# Replacements in a nanobody directed at the NUP35 RRM domain

The target is the Nup35-type RRM domain of human NUP35, a component of the nuclear pore complex. The modelled site spans a helical face, the neighbouring strand and nearby loops.

Target sequence: HLDDSWVTVFGFPQASASYILLQFAQYGNILKHVMSNTGNWMHIRYQSKLQARKALSKDGRIFGESIMIGVKPCIDKSVME

Starting nanobody (VHH, 123 residues): EVQLVESGGGLVKPGGSLRLSCAASGFTISGNPMAWFRQAPGKEREFVSAIVEGRSAQYARSVKGRFTISRDNAKNSLYLQMNSLRAEDTAVYYCAAVLYDPEDKVPQLDLYWGQGTLVTVSS

Here is the predicted structure of the unmutated complex.
């Protein structure tokens, strides 16, 4: 059973990871995040599924000058445990 | 202990100015990303401005040209100069920081928030 409060954010370069995390803090209360080993995607747990849906609505948006961001529901069950 | 404490909020007329401060303790602000966010009654928290080492200061479209973010490393403080204030700028303003955990061998980012300071813009 998937946890609707988790999203996966991808498409950013490693050097922008902290900036992207800061940007995604505006959509809800971030309870947990898990950074990929390569630093260019992360999983974010929000306090509610409504907050996660807000983050999902930003899929395909450009952050900063040139960073196009993908956002999708998290399907990694090991992260969501 | 990491703490962020905002101050400088208050009541101001439209067209007025305020300067918000965020005093940081438990870490040095130099080299760490910092930002201002705001939340108006009944609305979602929104991004206002950020300062990130090696990048130009960033601003939400609604505040660009009116607000200026800055920091003073000697005072370990972040500032937001707000000019030409409008009723829609009424909100609680929050200071935020992202830090690396120095005890973690794999880099991990920690996000910290202040308690907020209220700005009311009203006739």
């Amino acid at each position: 059973h998937l946890d609707d409060s988790w999203v996966t954010v991808f498409g950013f370069p490693q050097a922008s990871a902290s900036y992207i995390l800061l940007q995604f803090a505006q959509y809800g209360n971030i309870l947990k995040h898990v950074m990929s080993n390569t630093g260019n995607w992360m999983h974010i747990r929000y306090q509610s599924k409504l907050q996660a849906r807000k983050a999902l609505s930003k899929d395909g948006r450009i952050f900063g000058e040139s960073i196009m961001i993908g956002v999708k529901p998290c399907i990694d069950k090991s992260v969501m445990e | 202990e990491v703490q962020l404490v905002e101050s400088g909020g208050g009541l101001v007329k439209p067209g007025g100015s305020l300067r918000l401060s965020c005093a940081a303790s438990g870490f040095t602000i130099s080299g760490n990303p910092m930002a201002w966010f705001r939340q108006a009654p009944g609305k979602e928290r929104e991004f206002v401005s950020a300062i990130v080492e090696g990048r130009s200061a960033q601003y939400a479209r609604s505040v660009k040209g009116r607000f200026t973010i800055s920091r003073d490393n000697a005072k370990n403080s972040l500032y937001l100069q707000m000019n030409s204030l409008r009723a829609e700028d009424t909100a609680v303003y929050y200071c935020a920081a992202v830090l690396y955990d120095p005890e973690d061998k794999v880099p991990q980012l920690d996000l910290y928030w202040g308690q907020g300071t209220l700005v009311t813009v009203s006739s």

Every structure and every effect on binding described here comes from computation, not experiment. Numbering runs sequentially along each chain rather than following an antibody scheme. Target residues are labelled as such, and all others belong to the binder.

## Trial 1

The replacements p.Arg55Gly/p.Leu109Ala fall in CDR2 and CDR3. The starting design has no reliable pose, so the old residues have no assignable partners. Note on this pair: predicted affinity stays about as it is. The pose remains uncertain, offering no structural explanation, and the starting design remains the current lead.

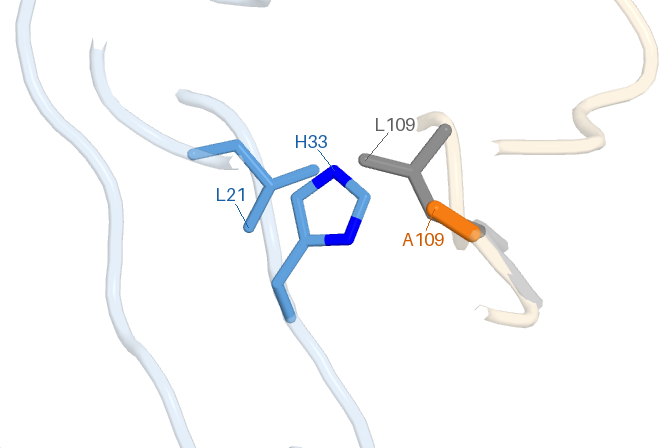
Close-up of p.Leu109Ala, with the old binder overlaid on the new pose, the old side chain gray, the new one orange, and target Leu21 and His33 blue. The close-ups each come from a single predicted structure, whose polar contacts are dashed; a bond that most other predictions lack is treated as absent in the text.

## Trial 2

Next, p.Gln58His/p.Val106Thr alters CDR2 and CDR3, again without known prior contacts. Carrying both, the binder is slightly improved in predicted binding and becomes the current lead. A pose emerges in which His58 rests against target Tyr19, while Thr106 has no stable partner. Ring-to-ring packing may help, although neither replacement is tested alone.

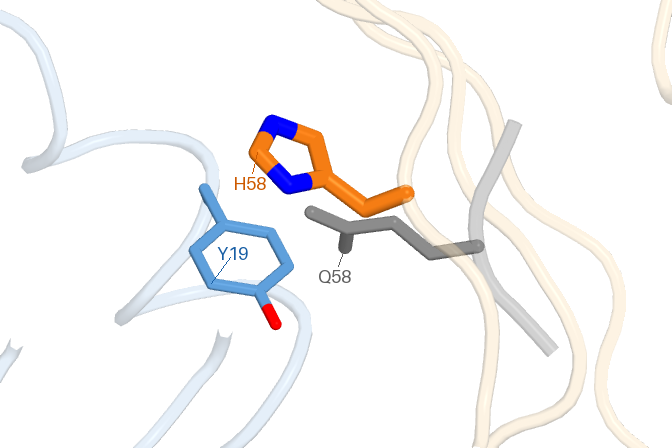
Close-up of p.Gln58His with target Tyr19.

## Trial 3

In p.Glu53Gln/p.Leu109Ser, the outgoing CDR2 glutamate hydrogen-bonds to target Ser18, and the leucine lies against target Leu21 and His33. If these replacements were made, predicted binding would be largely untouched, so the lead stands. Gln53 has no lasting contact and Ser109 only grazes target His33. Val98 now meets target Leu21, possibly offsetting the losses.

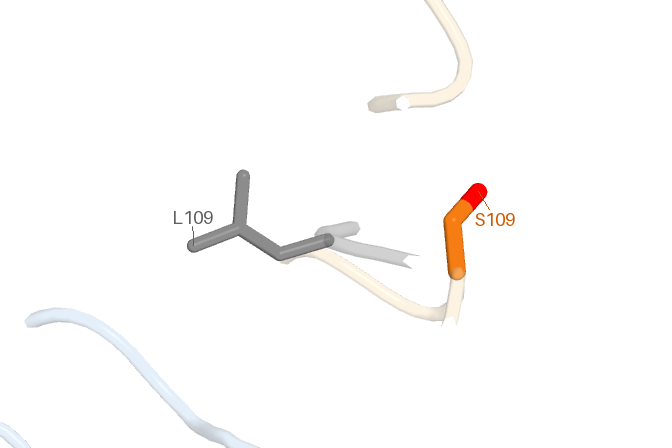
Close-up of p.Leu109Ser, with the old binder overlaid on the new pose.

## Trial 4

Within CDR2, p.Val52Met/p.Glu53Leu replaces residues contacting target Tyr19 and Ser18, respectively. The pair has essentially no effect on modelled binding and is set aside. Met52 keeps target Tyr19, but Leu53 and Pro33 lose target Ser18. Compensation may come from Arg45 hydrogen-bonding to target Asn29 and Pro107 engaging target His33 and Met35.

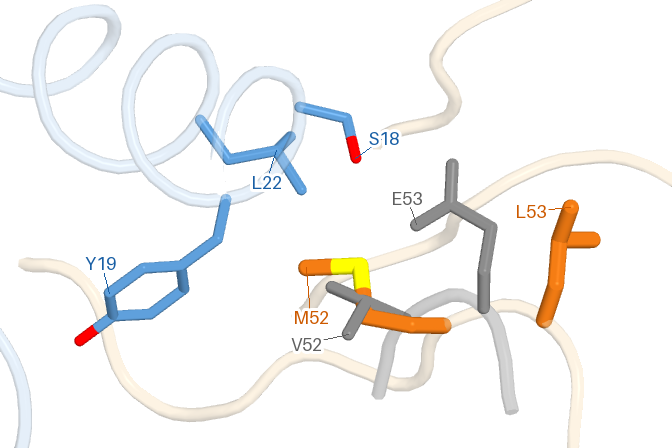
Close-up of p.Val52Met/p.Glu53Leu with target Ser18, Tyr19 and Leu22.

## Trial 5

With p.Glu53Asp/p.His58Tyr, the acid bonded to target Ser18 shortens and the ring beside target Tyr19 grows. Note on these replacements: computed affinity is about the same, and the lead stays. Tyr58 preserves the packing, suggesting that either ring suits this spot. Asp53 loses the hydrogen bond, perhaps for lack of reach, while Arg45, Val98 and Pro107 gain contacts.

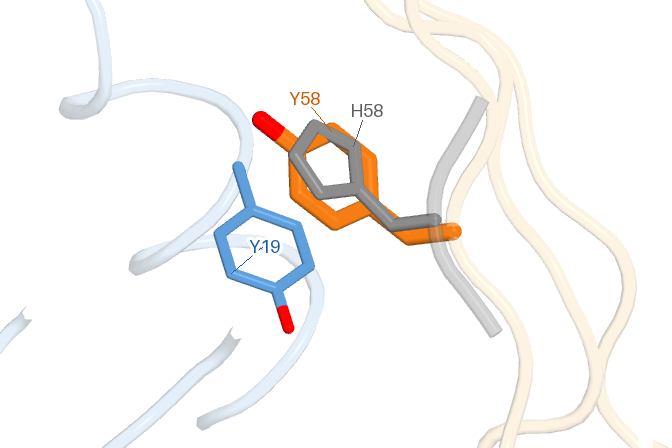
Close-up of p.His58Tyr with target Tyr19.

## Trial 6

The pair p.Val52His/p.Glu53Ser changes the valine against target Tyr19 and the glutamate bonded to target Ser18. Carrying it, the binder is impaired in predicted binding relative to the current lead, which stays. No reliable pose remains. Since position 53 has tolerated other residues, a polar histidine at the hydrophobic position 52 is the likelier cause, though Ser53 cannot be excluded.

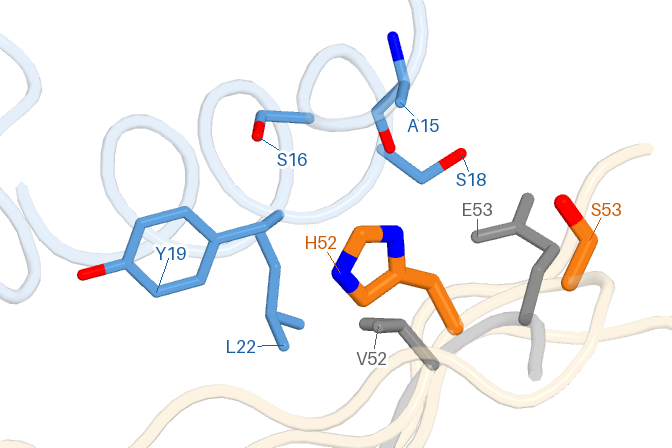
Close-up of p.Val52His/p.Glu53Ser with target residues including Ser18, Tyr19 and Leu22.

## Trial 7

In p.Glu53Gln/p.His58Ser, the old residues contact target Ser18 and Tyr19, respectively. If both were replaced, computed binding would hardly move, so neither is kept. Gln53 loses its bond and Ser58 merely brushes target Tyr19. Val52 packing and the Glu44 salt bridge to target Lys54 also disappear. New contacts may balance this, including hydrogen bonds from Arg55 to target Ser16 and from Gln108 to the backbone of target His33.

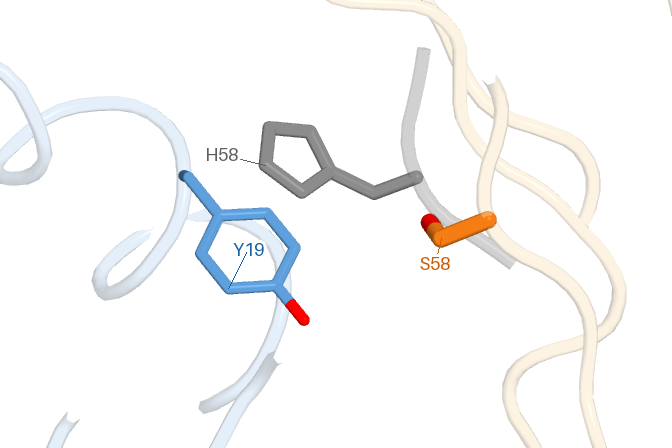
Close-up of p.His58Ser with target Tyr19.

## Trial 8

The replacements p.Val52Leu/p.Pro107Thr enlarge the side chain against target Tyr19 and remove a CDR3 proline with no stable partner. Together they improve predicted binding and enter the current lead. Leu52 stays against target Tyr19, Thr107 lightly touches target His33 and Val34, and Val98 gains target Leu21. Fuller hydrophobic packing or a less constrained loop could be responsible.

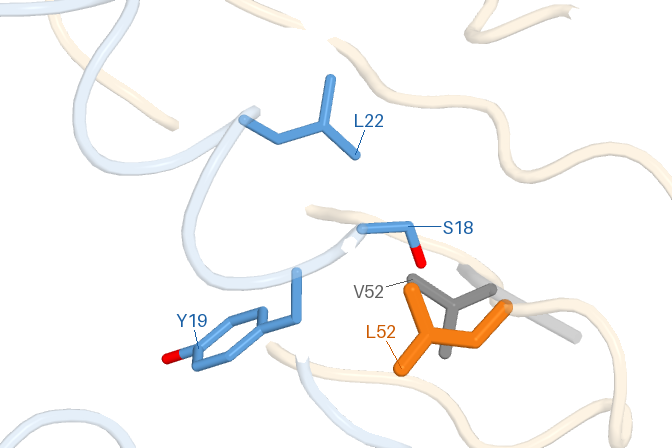
Close-up of p.Val52Leu with target Ser18, Tyr19 and Leu22.

## Trial 9

Before p.Met34Val/p.Leu109Glu, the CDR1 methionine grazes target Leu22, while the leucine lies against target His33 and bonds to it through its backbone. Note on this pair: predicted affinity improves slightly, and both are carried forward. Val34 has no steady partner and Glu109 only skims target His33, so their contacts do not explain the gain. Framework Phe47 newly meets target Gln26, which may contribute.

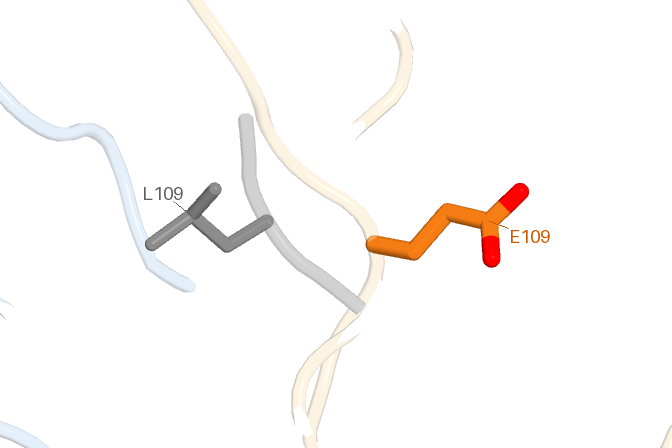
Close-up of p.Leu109Glu, with the old binder overlaid on the new pose.

## Trial 10

In CDR3, p.Val98Leu/p.Gln108Ser replaces a valine nestled against target Leu21 and Leu22 and a glutamine brushing target His33. Carrying both, the binder is about unchanged in modelled binding, and the lead holds. Leu98 contacts target Ser18 and Leu21, while Ser108 has no lasting partner. Glu109 bonds to target His33, and Phe47 trades packing against target Gln26 for Tyr19. The rearrangements appear to cancel out.

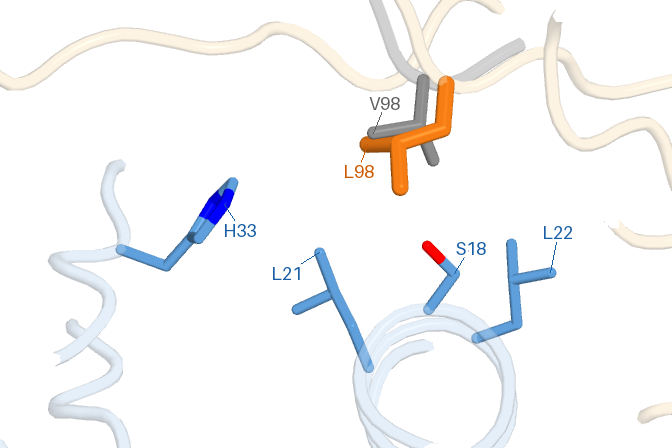
Close-up of p.Val98Leu with target Ser18, Leu21, Leu22 and His33.

## Trial 11

The set p.Val98Phe/p.Lys105Gln/p.Asp110Asn lies in CDR3. Val98 contacts target Leu21 and Leu22, Lys105 grazes target Met35, and Asp110 hydrogen-bonds to target His33. If these replacements were made, predicted binding would be severely compromised, so they are dropped. The variant has no dependable pose. Phenylalanine may be too bulky beside the target leucines, or the charge of Asp110 may matter, but the effects cannot be separated.

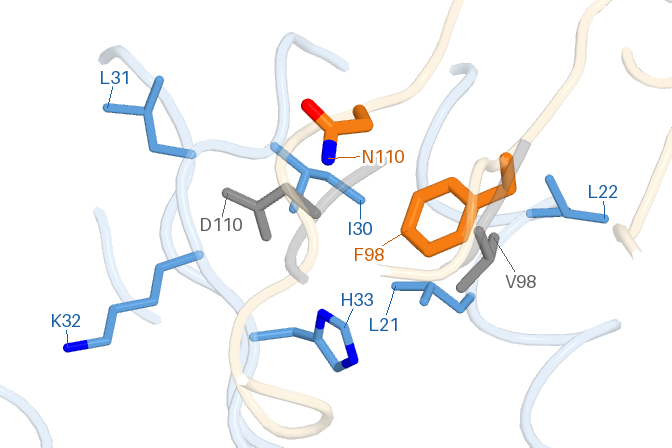
Close-up of p.Val98Phe/p.Asp110Asn with target residues including Leu21, Leu22 and His33.

## Trial 12

With p.Pro33Ser/p.Glu103Tyr, the outgoing CDR1 proline sits against target Ser18, and the CDR3 glutamate has no stable contact. The pair has little effect on predicted binding and is not kept. Ser33 hydrogen-bonds to target Ser18, plausibly an even exchange for packing, while Tyr103 stays unengaged. CDR3 gains contacts, including a backbone bond between Thr106 and target Met35, but Arg45 and Glu53 lose hydrogen bonds.

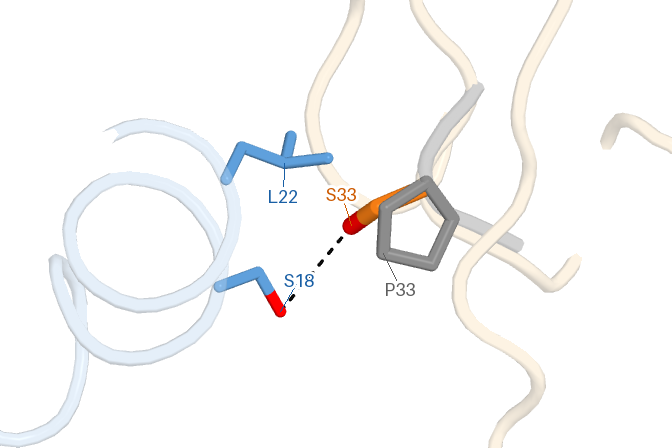
Close-up of p.Pro33Ser with target Ser18 and Leu22.

## Trial 13

Before p.Arg55Gly/p.Val98Leu/p.Glu109Ala, Arg55 lacks a steady partner, Val98 contacts target Leu21 and Leu22, and Glu109 skims target His33. Note on this set: predicted affinity improves, giving a new current lead. Gly55 remains unengaged, Leu98 rests against target Leu21, and the Ala109 backbone bonds to target His33. Lys64 gains a salt bridge to target Glu65, while Arg45 releases target Asn29. Each new residue appeared without benefit in trial 1 or 10, so the gain probably depends on the combination or its background.

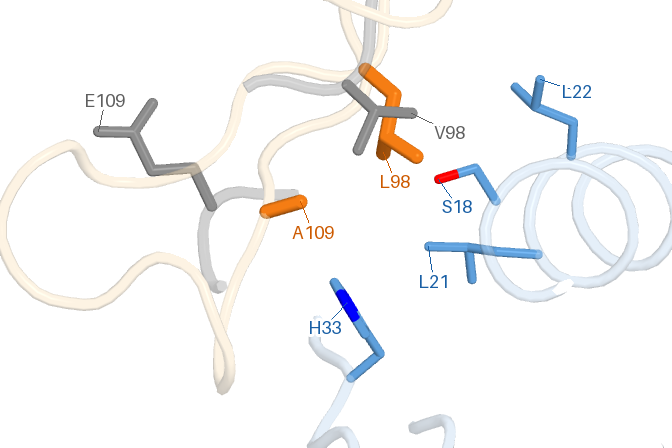
Close-up of p.Val98Leu/p.Glu109Ala with target Ser18, Leu21, Leu22 and His33.

## Trial 14

In p.Lys105Gly/p.Gln108Ser, the old lysine has no stable contact and the glutamine brushes target Lys32 and His33. The pair weakens modelled binding and is discarded. Gly105 grazes target Asn37 and Ser108 meets target Val34. Arg45, Phe47 and Tyr100 gain contacts, but the Lys64 salt bridge breaks. Ser108 was tolerated in trial 10, so added loop flexibility from glycine is a plausible cause.

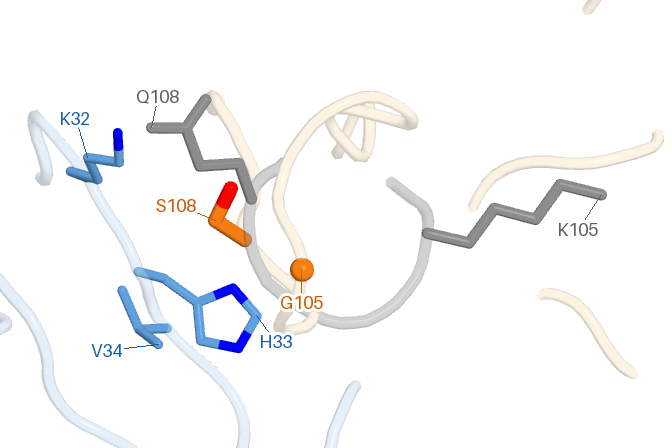
Close-up of p.Lys105Gly/p.Gln108Ser with target Lys32, His33 and Val34.

## Trial 15

The pair p.Pro33Ser/p.Gln108Ser replaces the proline against target Ser18 and the glutamine near target Lys32 and His33. Carrying both serines, the binder is essentially unchanged in predicted binding, and the lead remains. Each touches the target only lightly. The Lys64 salt bridge is lost, perhaps offset by Thr107 engaging target Met35 and Arg45 bonding to target Asn29.

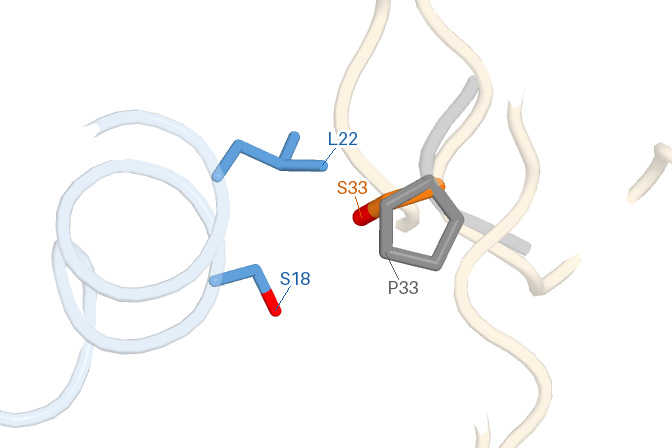
Close-up of p.Pro33Ser with target Ser18 and Leu22.

## Trial 16

With p.Glu103Tyr/p.Gln108Ser, an unengaged glutamate changes alongside the glutamine skimming target Lys32 and His33. If both were replaced, expected binding would be much the same, so the lead is retained. Tyr103 finds no steady partner. Ser108 lies against target Lys32 and pairs backbones with target His33, which Tyr100 also contacts. These additions bring no evident benefit, but the tolerance of Ser108 further implicates Gly105 in trial 14.

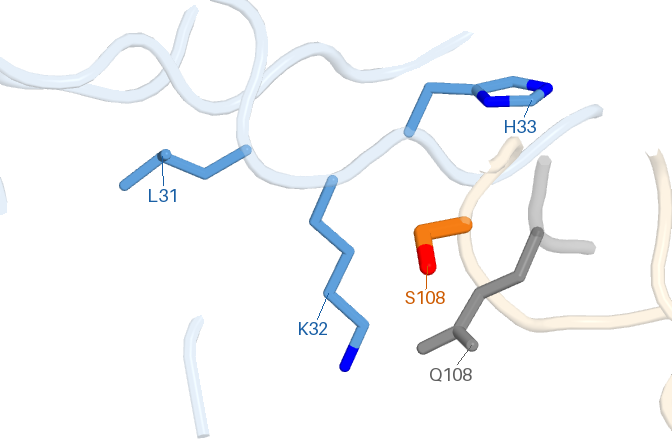
Close-up of p.Gln108Ser with target Leu31, Lys32 and His33.

## Trial 17

Before p.His58Trp/p.Thr106His, His58 rests against target Tyr19 and Thr106 shares a backbone hydrogen bond with target Met35. The pair weakens predicted binding and is not adopted. Trp58 reaches target Tyr19 and Ile67, while His106 only grazes target Met35, whose backbone bond passes to Thr107. Phe37 loses target Gln26, although Arg45 and Phe47 gain contacts. Either larger side chain may shift the binder unfavorably.

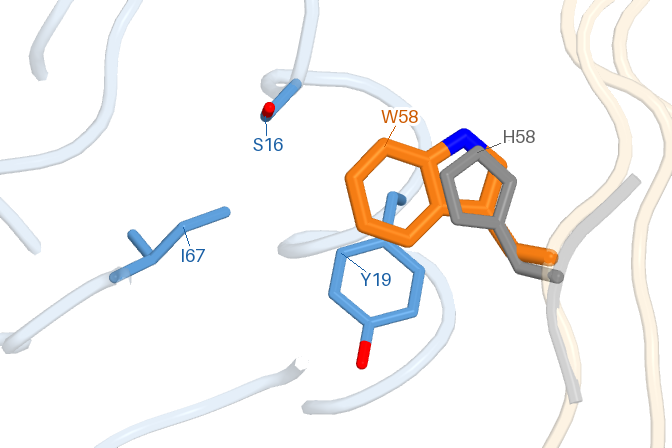
Close-up of p.His58Trp with target Ser16, Tyr19 and Ile67.

## Trial 18

The set p.Ala35Val/p.Thr106Phe/p.Thr107Gln changes a CDR1 alanine against target Leu22, the threonine bonded to target Met35, and its neighbour brushing the same strand. Note on this set: computed affinity weakens slightly, and the lead stays. Val35 keeps target Leu22, but Phe106 and Gln107 have no stable contacts. Despite gains by Arg45 and Gln108, Pro33 loses target Ser18 and Phe37 loses target Leu22 and Ala25. Crowding by valine or loss of the strand pairing could explain the decline.

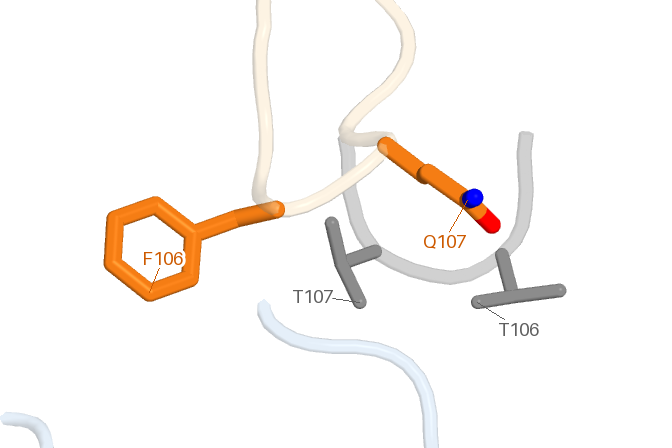
Close-up of p.Thr106Phe/p.Thr107Gln, with the old binder overlaid on the new pose.

## Trial 19

In p.Leu52Met/p.His58Tyr, both outgoing residues contact target Tyr19, and the leucine also meets target Ser18. Carrying the pair, the binder is about unchanged in predicted binding, so the lead holds. Met52 and Tyr58 keep those partners, suggesting equivalent chemistry. Arg45 and Gln108 gain contacts, while the Glu53 hydrogen bond and Lys64 salt bridge lapse.

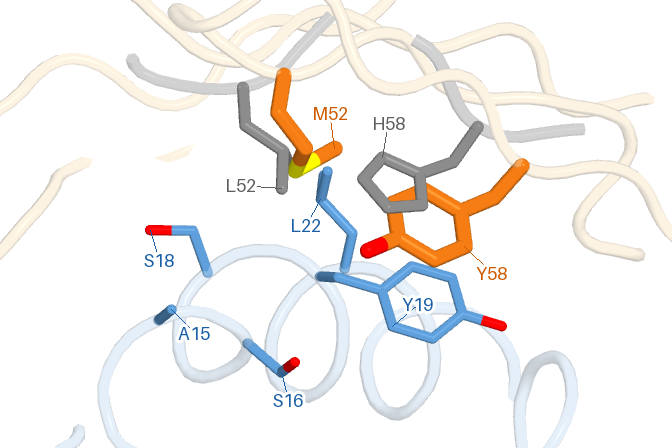
Close-up of p.Leu52Met/p.His58Tyr with target residues including Ser18, Tyr19 and Leu22.

## The resulting design

The best design comes from trial 13 and carries p.Met34Val/p.Val52Leu/p.Arg55Gly/p.Gln58His/p.Val98Leu/p.Val106Thr/p.Pro107Thr/p.Leu109Ala. Its predicted binding is far better than that of the start, and its interface is modelled with moderate confidence.

Final sequence: EVQLVESGGGLVKPGGSLRLSCAASGFTISGNPVAWFRQAPGKEREFVSAILEGGSAHYARSVKGRFTISRDNAKNSLYLQMNSLRAEDTAVYYCAALLYDPEDKTTQADLYWGQGTLVTVSS

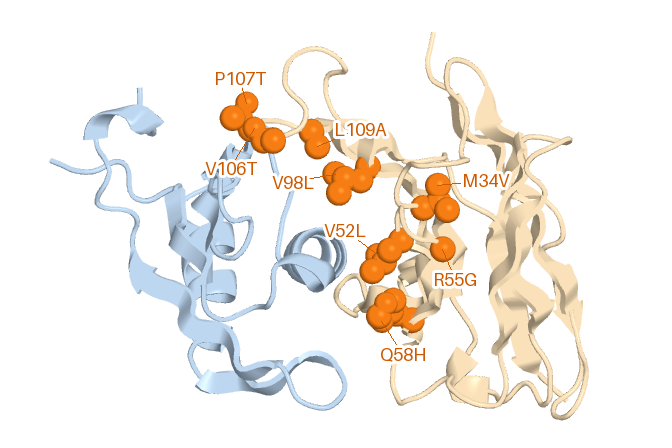
The whole final complex, with the target pale blue, the binder pale orange, and side chains that differ from the start as orange spheres.

## What this target wants

The predictions favor hydrophobic cover for the target helix. Target Tyr19 suits leucine or methionine at binder position 52 and histidine or tyrosine at 58, alongside Phe47. Target Leu21 suits an aliphatic residue such as Leu98, while Ala35 and Phe37 cover target Leu22.

Polar contacts surround this patch. Framework Glu44 and Lys64 pair with target Lys54 and Glu65, Arg45 bonds to the backbone of target Ala25 and Gly28, and Glu53 and Tyr100 bond to target Ser18. Thr106 and Ala109 use their backbones to hold target Met35 and His33, so modest side chains appear sufficient there. Binder positions 33, 53, 103 and 108 tolerate some variation.

The predictions disfavor combinations containing His52, Phe98 with Asn110, Gly105, or a bulky ring at 106 together with Trp58 or Val35. None of these was tested alone, so each is a suspected liability to avoid rather than an established cause.